Nanobody variants against a YhcH/YjgK/YiaL family protein

A tyrosine stands out on one strand of the target, a YhcH/YjgK/YiaL family protein from Campylobacterales, where its ring meets the nanobody's CDR2 loop. The site also takes in neighboring strands, loops and a largely nonpolar stretch of helix. All structures and binding effects here are model predictions, and experiments might show something different.

Target: MAIFCKLRDIGRYKIKDLDLIFNYLSNCTNPRSKEFARLLAYQEGVFEKIRLTEDIFALEQTYFTKNESQAFFESHRDYMDIQFIVSGKEKIEFGNKELFKIEKEYDETKDLIVYKKPKFSVSSLVLNTNDIAVFYPEDVHMPGLSIEHSSYVIKTVIKCKI

Starting nanobody: EVQLLESGGGLVQPGGSLRLSCAASGFTIYSAGMSWVRQAPGKGPEWVSGIIPYVDFEYYADSVKGRFTISRDNSKNTLYLQMNSLRAEDTAVYYCAKAELDKDTLEVTFYRGQGTLVTVSS

Predicted structure:
Amino acid sequence: MAIFCKLRDIGRYKIKDLDLIFNYLSNCTNPRSKEFARLLAYQEGVFEKIRLTEDIFALEQTYFTKNESQAFFESHRDYMDIQFIVSGKEKIEFGNKELFKIEKEYDETKDLIVYKKPKFSVSSLVLNTNDIAVFYPEDVHMPGLSIEHSSYVIKTVIKCKI
Amino acid sequence: EVQLLESGGGLVQPGGSLRLSCAASGFTIYSAGMSWVRQAPGKGPEWVSGIIPYVDFEYYADSVKGRFTISRDNSKNTLYLQMNSLRAEDTAVYYCAKAELDKDTLEVTFYRGQGTLVTVSS
Repeated sequence: MAIFCKLRDIGRYKIKDLDLIFNYLSNCTNPRSKEFARLLAYQEGVFEKIRLTEDIFALEQTYFTKNESQAFFESHRDYMDIQFIVSGKEKIEFGNKELFKIEKEYDETKDLIVYKKPKFSVSSLVLNTNDIAVFYPEDVHMPGLSIEHSSYVIKTVIKCKI
Repeated sequence: EVQLLESGGGLVQPGGSLRLSCAASGFTIYSAGMSWVRQAPGKGPEWVSGIIPYVDFEYYADSVKGRFTISRDNSKNTLYLQMNSLRAEDTAVYYCAKAELDKDTLEVTFYRGQGTLVTVSS
């Protein structure tokens, strides 16, 4: 079941290793931290893996948001996503996997399932700076979408092994 | 080659204002993370303010929040720091800084110019 909240409110939910995750995310917003400095120094188009523990890593990313024709619906099997907007805004379309038909079967190397775009509207979220979206394996999502115009996003996605 | 040239420093009384400028060349200021850093006599460097690439989102150290405003003019490739309600503790050499990432270690260093001296004194 997807979760949507501000960083300051994530403690209301039962998430494994939350103290470590909260500390990392707090540092991503702290101008004095090495994490914040790194995130601001990335060029556009970066996708950098940061190991946090044996079971947890982050994918730090910079990009301009895209339209739906350039994006796809996806889910994961072995990891849950904690998506955090460091700076910028984007739309994420999402829904329960039961609403979707698989387009590409599970790719073990990417921990990825790709789904056909449905002919009906699904739920969407607009994430702004300091917003969190949590997606479990049953939560199919299409992130990184433009709202009105393409805009620049600095994001980190924490992958937690289930 | 990256160059940063700070200007606008000087002597000012407490409560006064100054506007610092940083002319950049060798890169586009719009696409870079830019900061102001200051160093008071006998002290280490202190981060003051920064601005995020591509968007007009600014952030400030608590010691200057509400008094200083960072901005940029992309047509002039110039970064600014408007300093209001100046205090004696704001006395420092002010540097415009560009963040540079070491891709191998993921450590950030700051390339900065020669700086401009701001003295706040009666």

Numbering is sequential along each chain and follows no antibody scheme. In the starting CDR2, I52 rests on target I154, P53 and Y54 meet target Y152, and Y59 lies against the helix. CDR3 covers target A37, R38, A41, Y42 and E48, while framework W47 touches target P31. Each design mutates the parent, meaning the best nanobody so far.

Predicted binding to the target under V55M is preserved. This CDR2 valine only grazes target Y152, whereas methionine reaches target S87. Elsewhere, binder I52 gains target L40, binder Y59 loses it, and binder L106 loses target R38. The gains and losses may simply cancel, and the parent stays.

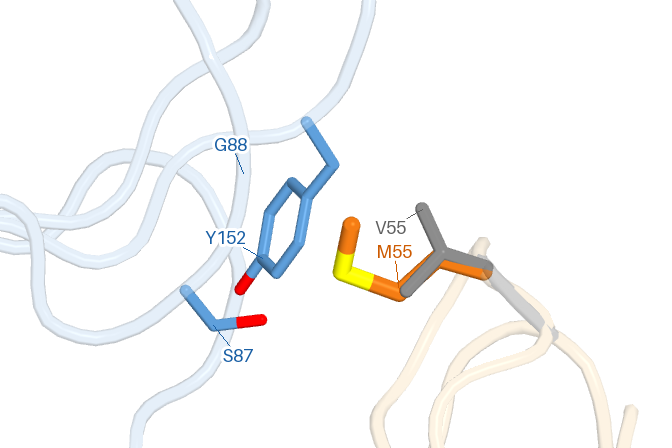
V55M near target S87, G88 and Y152, with the old side chain gray, the new one orange and target residues blue. In every panel, a dashed line is a polar contact in that particular model; the text goes by what most predictions agree on, which may be fewer bonds.

Next is L101G, and the resulting design is predicted to bind far more loosely than the parent. The CDR3 leucine lies against target Y42, and with glycine the nanobody has no reliable placement. Losing that nonpolar contact and making the loop more flexible could both contribute. Leucine stays.

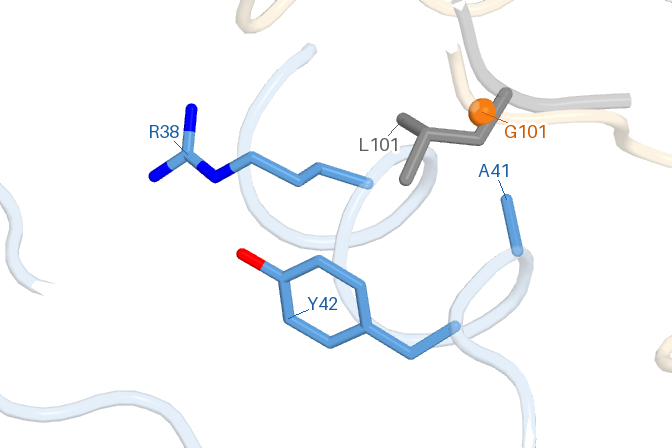
L101G with target R38, A41 and Y42.

The V108I variant looks like a much worse binder than the parent in the prediction. In CDR3, valine fits against A37, R38 and A41 of the target helix. Isoleucine adds just one carbon, yet no dependable complex emerges, which suggests there is little spare room here. Valine is retained.

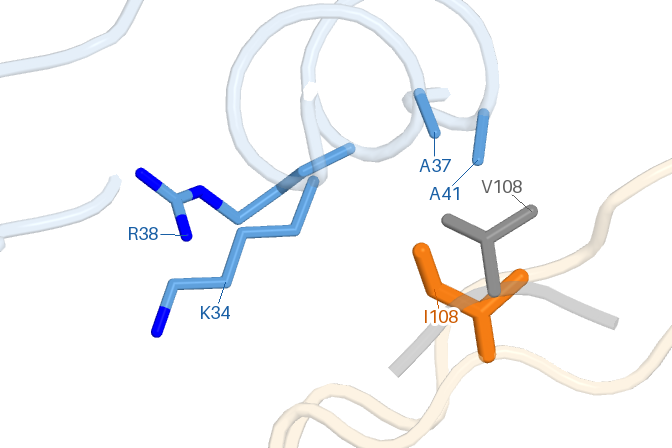
V108I with target K34, A37, R38 and A41.

Computed binding under Y59D is impaired. The CDR2 tyrosine spans target P31, F36 and L40, all nonpolar. The variant's position on the target is uncertain, but a short, charged aspartate is probably poor cover for that patch. The mutation is dropped.

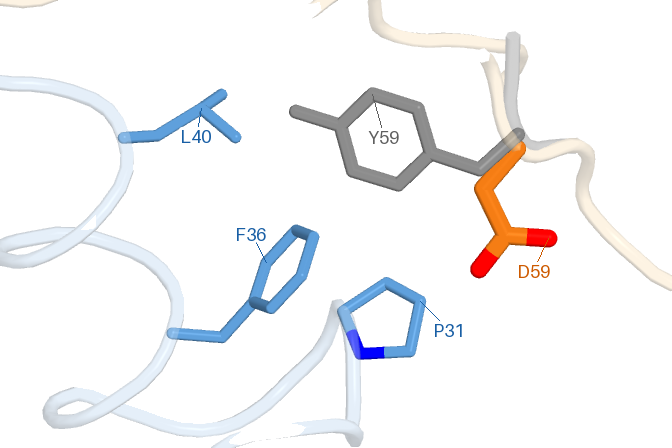
Y59D with target P31, F36 and L40.

With I52E, the design is expected to be a far looser binder than the parent. Isoleucine makes a hydrophobic contact with target I154, while the glutamate variant cannot be placed with confidence. The cost of burying a charge is a likely cause, and the parent stands.

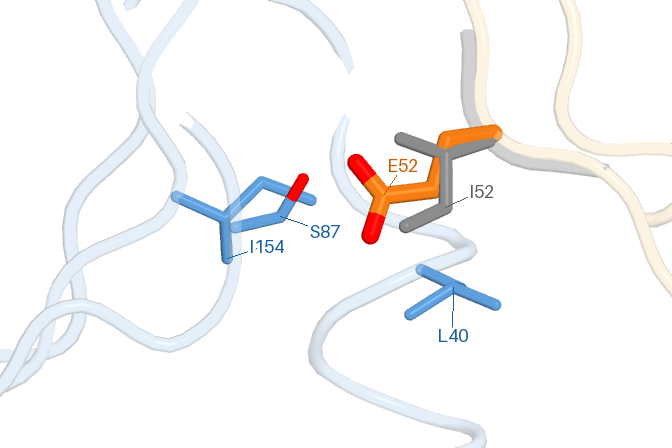
I52E laid onto the parent's pose, with target L40, S87 and I154.

The V55D variant looks like a worse binder than the parent, as modelled. Valine has little contact with target Y152 to lose, and the variant gives no trustworthy structure. Since methionine is tolerated, the trouble may be a charge partly shielded from water. Valine remains.

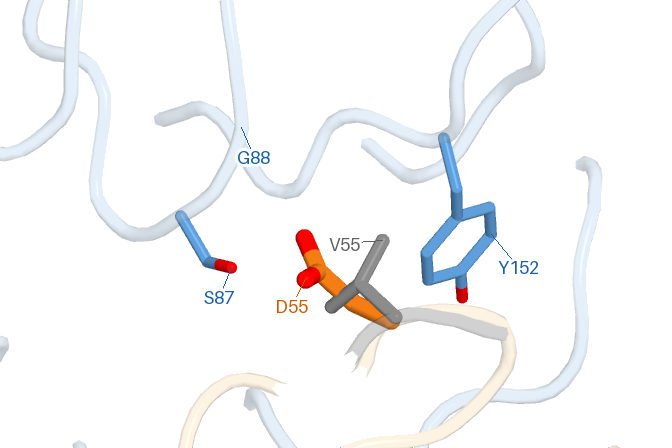
V55D laid onto the parent's pose, with target S87, G88 and Y152.

Predicted binding under I52F is improved. Where isoleucine reaches only target I154, phenylalanine keeps that contact and adds target F36, L39, L40 and S87. The ring appears to fill a mostly hydrophobic hollow between helix and strands. Binder V55 settles against target Y152, and binder A99 gains target L40 as binder Y59 loses it. This design becomes the parent.

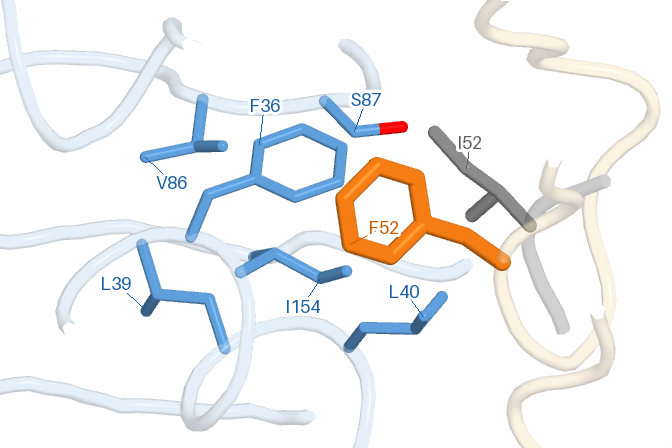
I52F with target F36, L39, L40, V86, S87 and I154.

The next mutation is E100D, and the result is computed to bind about as tightly as the parent. Either acid at this CDR3 position only brushes target A41, so side-chain length seems to matter little. Glutamate is kept.

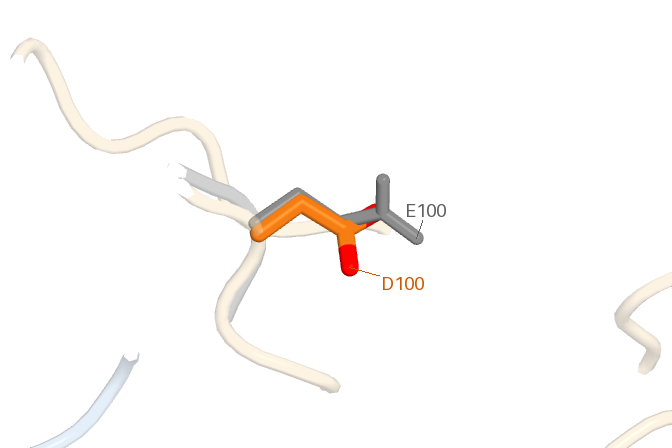
E100D, with no target residue close enough to be drawn.

The Y54D variant is predicted to be a far worse binder than the parent. The CDR2 tyrosine lies against target E44, F64 and Y152, and without it no convincing complex forms. Aspartate gives up the aromatic packing and may also be repelled by target E44. Tyrosine stays.

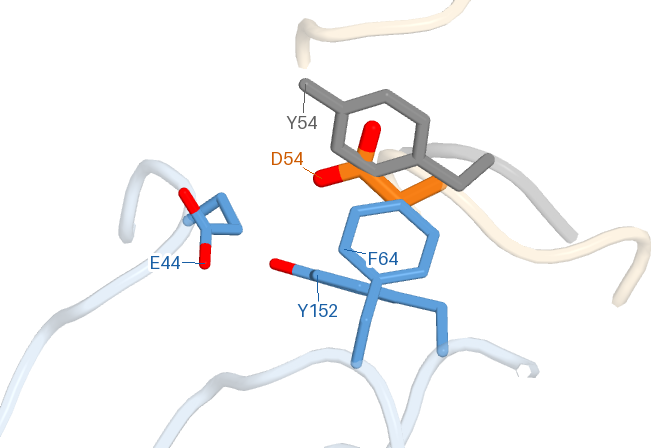
Y54D laid onto the parent's pose, with target E44, F64 and Y152.

Modelled binding under G33K is severely impaired. This CDR1 glycine sits just within reach of target L40, and the lysine variant has no well-defined placement. A long, charged side chain probably cannot fit so close to the helix. The parent is unchanged.

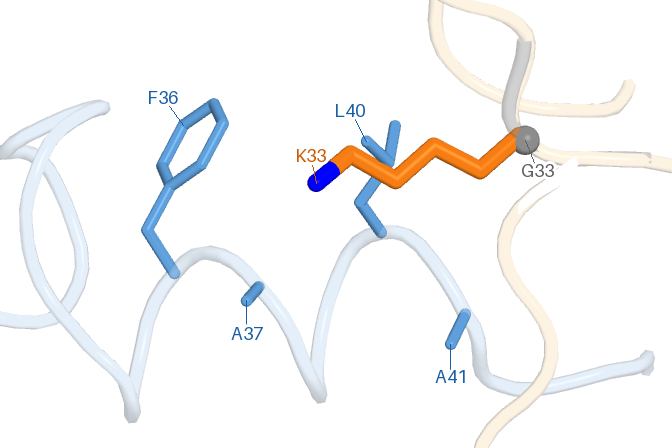
G33K laid onto the parent's pose, with target F36, A37, L40 and A41.

With Y59L, the design is expected to hold the target about as tightly as the parent does. Tyrosine now touches target T29, P31 and F36. Leucine keeps only the last of these, while binder P53 gains contact with target Y152. Set beside the aspartate result, this suggests that nonpolar cover of target F36 matters more than the ring itself. Tyrosine is retained.

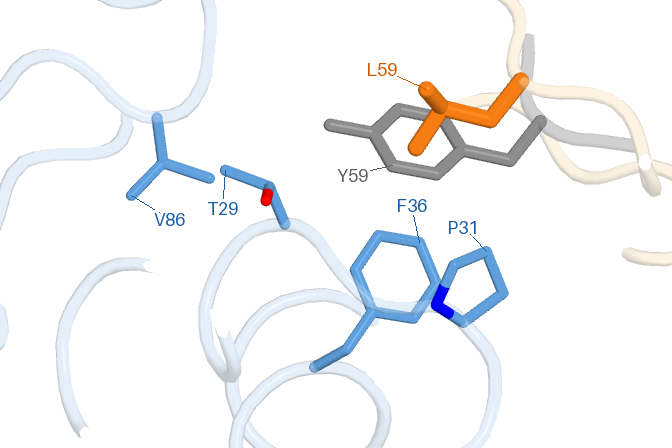
Y59L with target T29, P31, F36 and V86.

The F52Y variant looks like a worse binder than the parent in the computation. Tyrosine holds target L40, S87 and I154 but loses target F36 and L39. Binder Y59 also leaves target P31, though binder F110 gains target A37. The added hydroxyl may keep the ring from seating at the nonpolar end of the hollow. Phenylalanine stays.

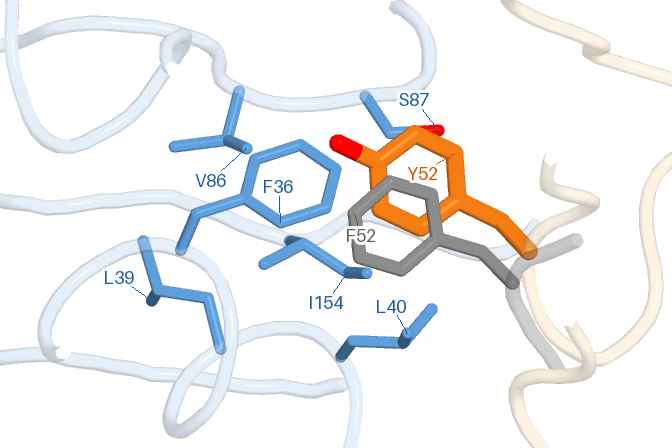
F52Y with target F36, L39, L40, V86, S87 and I154.

Predicted binding under F52T is preserved. Threonine gives up target F36 and L39, keeps target L40 and I154, and forms a hydrogen bond to target S87. Binder P53 gains target Y152, while binder Y59, A99 and V108 lose target P31, L40 and A41, respectively. The hydrogen bond may offset the lost packing, so a neutral polar group seems acceptable here if it finds a partner. The parent keeps phenylalanine.

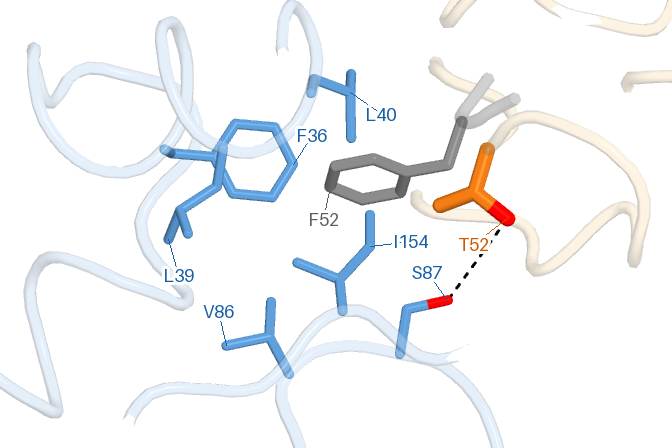
F52T with target F36, L39, L40, V86, S87 and I154.

Next comes V55T, which gives a tighter predicted binder than the parent. Threonine rests on target Y152 just as valine does, so the contacts do not explain the gain. A hydroxyl on a side chain of the same shape may suit a spot near target S87. The mutation is carried forward.

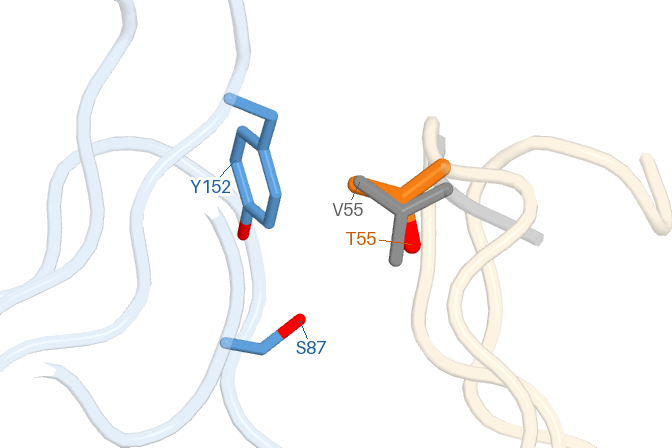
V55T with target S87 and Y152.

The F57D variant looks like a better binder than the parent, as modelled. The CDR2 phenylalanine leans on target T129, whereas aspartate hydrogen-bonds to both target S87 and T129 and sits against the serine. Binder T55 now meets target S87 too. These hydroxyl-bearing residues plausibly suit a carboxylate better than a nonpolar ring. This design is the new parent.

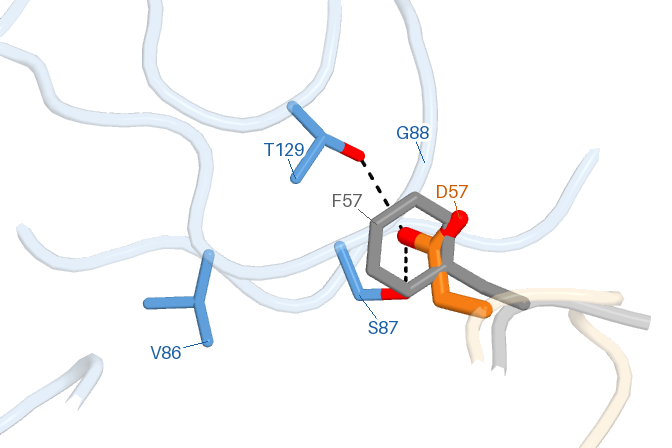
F57D with target V86, S87, G88 and T129.

Computed binding under G33F is greatly impaired. Phenylalanine presses on target L40, which glycine hardly reaches, but binder F52 loses target L39 and I154, and binder T55 loses a hydrogen bond to target S87. Together with the lysine result, this points to bulk as the problem, perhaps because it pushes CDR2 out of place. Glycine remains.

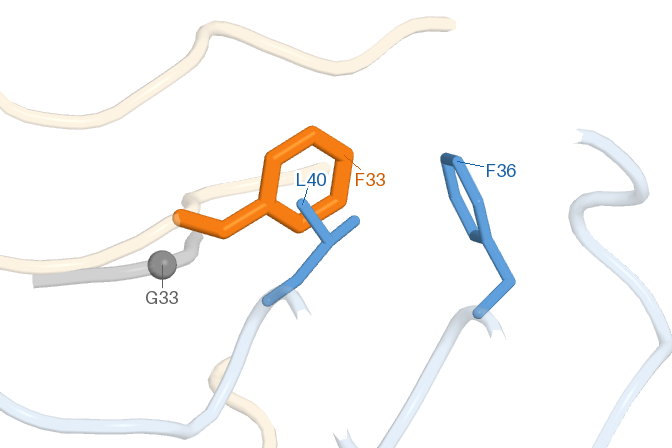
G33F with target F36 and L40.

With A99P, the design is predicted to bind about as tightly as the parent. Both residues lie against target L40 and A41 from the base of CDR3, and binder F52 loses target L39 at no evident cost. Either compact nonpolar side chain seems to serve, and alanine is kept.

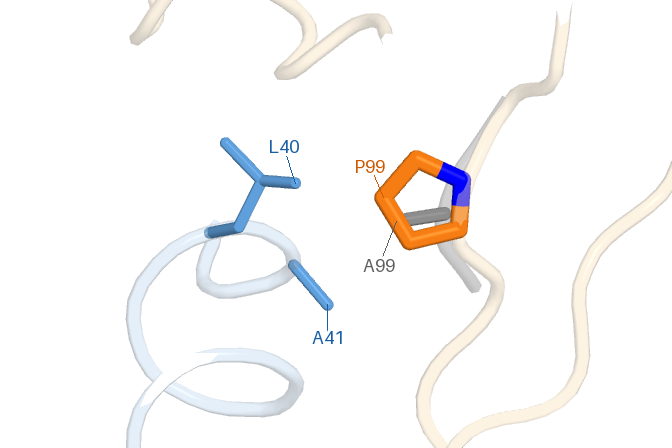
A99P with target L40 and A41.

The F110M variant looks like neither a better nor a worse binder than the parent in the prediction. The CDR3 phenylalanine only skims target L40, and methionine makes no consistent contact, so the position appears peripheral. The mutation is not taken up.

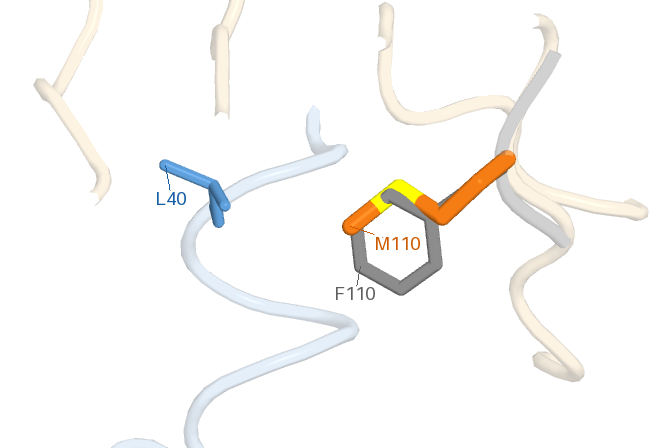
F110M with target L40.

The best design overall is I52F/V55T/F57D, which is predicted to bind far better than the start and has a confidently modelled interface.

Final nanobody: EVQLLESGGGLVQPGGSLRLSCAASGFTIYSAGMSWVRQAPGKGPEWVSGIFPYTDDEYYADSVKGRFTISRDNSKNTLYLQMNSLRAEDTAVYYCAKAELDKDTLEVTFYRGQGTLVTVSS

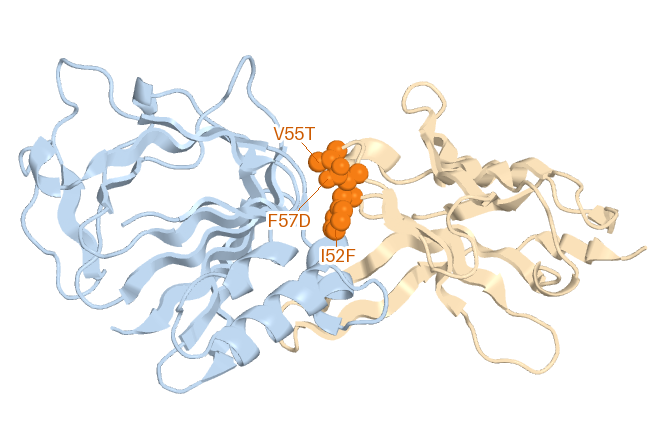
The whole final complex, with the target pale blue, the binder pale orange and the side chains that differ from the start as orange spheres.

The predictions favor a binder that pairs nonpolar packing with hydrogen bonds around target S87. In CDR2, F52 bridges target F36, L39, L40, V86, S87 and I154, although a hydrogen-bonding threonine does about as well. Binder Y54 supplies a ring for target F64 and Y152. Small polar side chains suit binder positions 55 and 57, where threonine bonds to target S87 and aspartate to target S87 and T129. Binder Y59 covers target F36 and, in the final design, bonds to the backbone of target V86, though leucine is comparable in the parent where it is tried. In CDR3, the predictions favor keeping L101 against target R38 and Y42, with V108 and a compact residue at 99 against the helix.

They disfavor added bulk at binder positions 33 and 108, tyrosine at 52, and removal of the side chain at 101. They also disfavor glutamate at 52 and aspartate at 54, 55 or 59. Among these designs, a new negative charge improves predicted binding only at position 57, where the target offers it hydrogen-bond partners.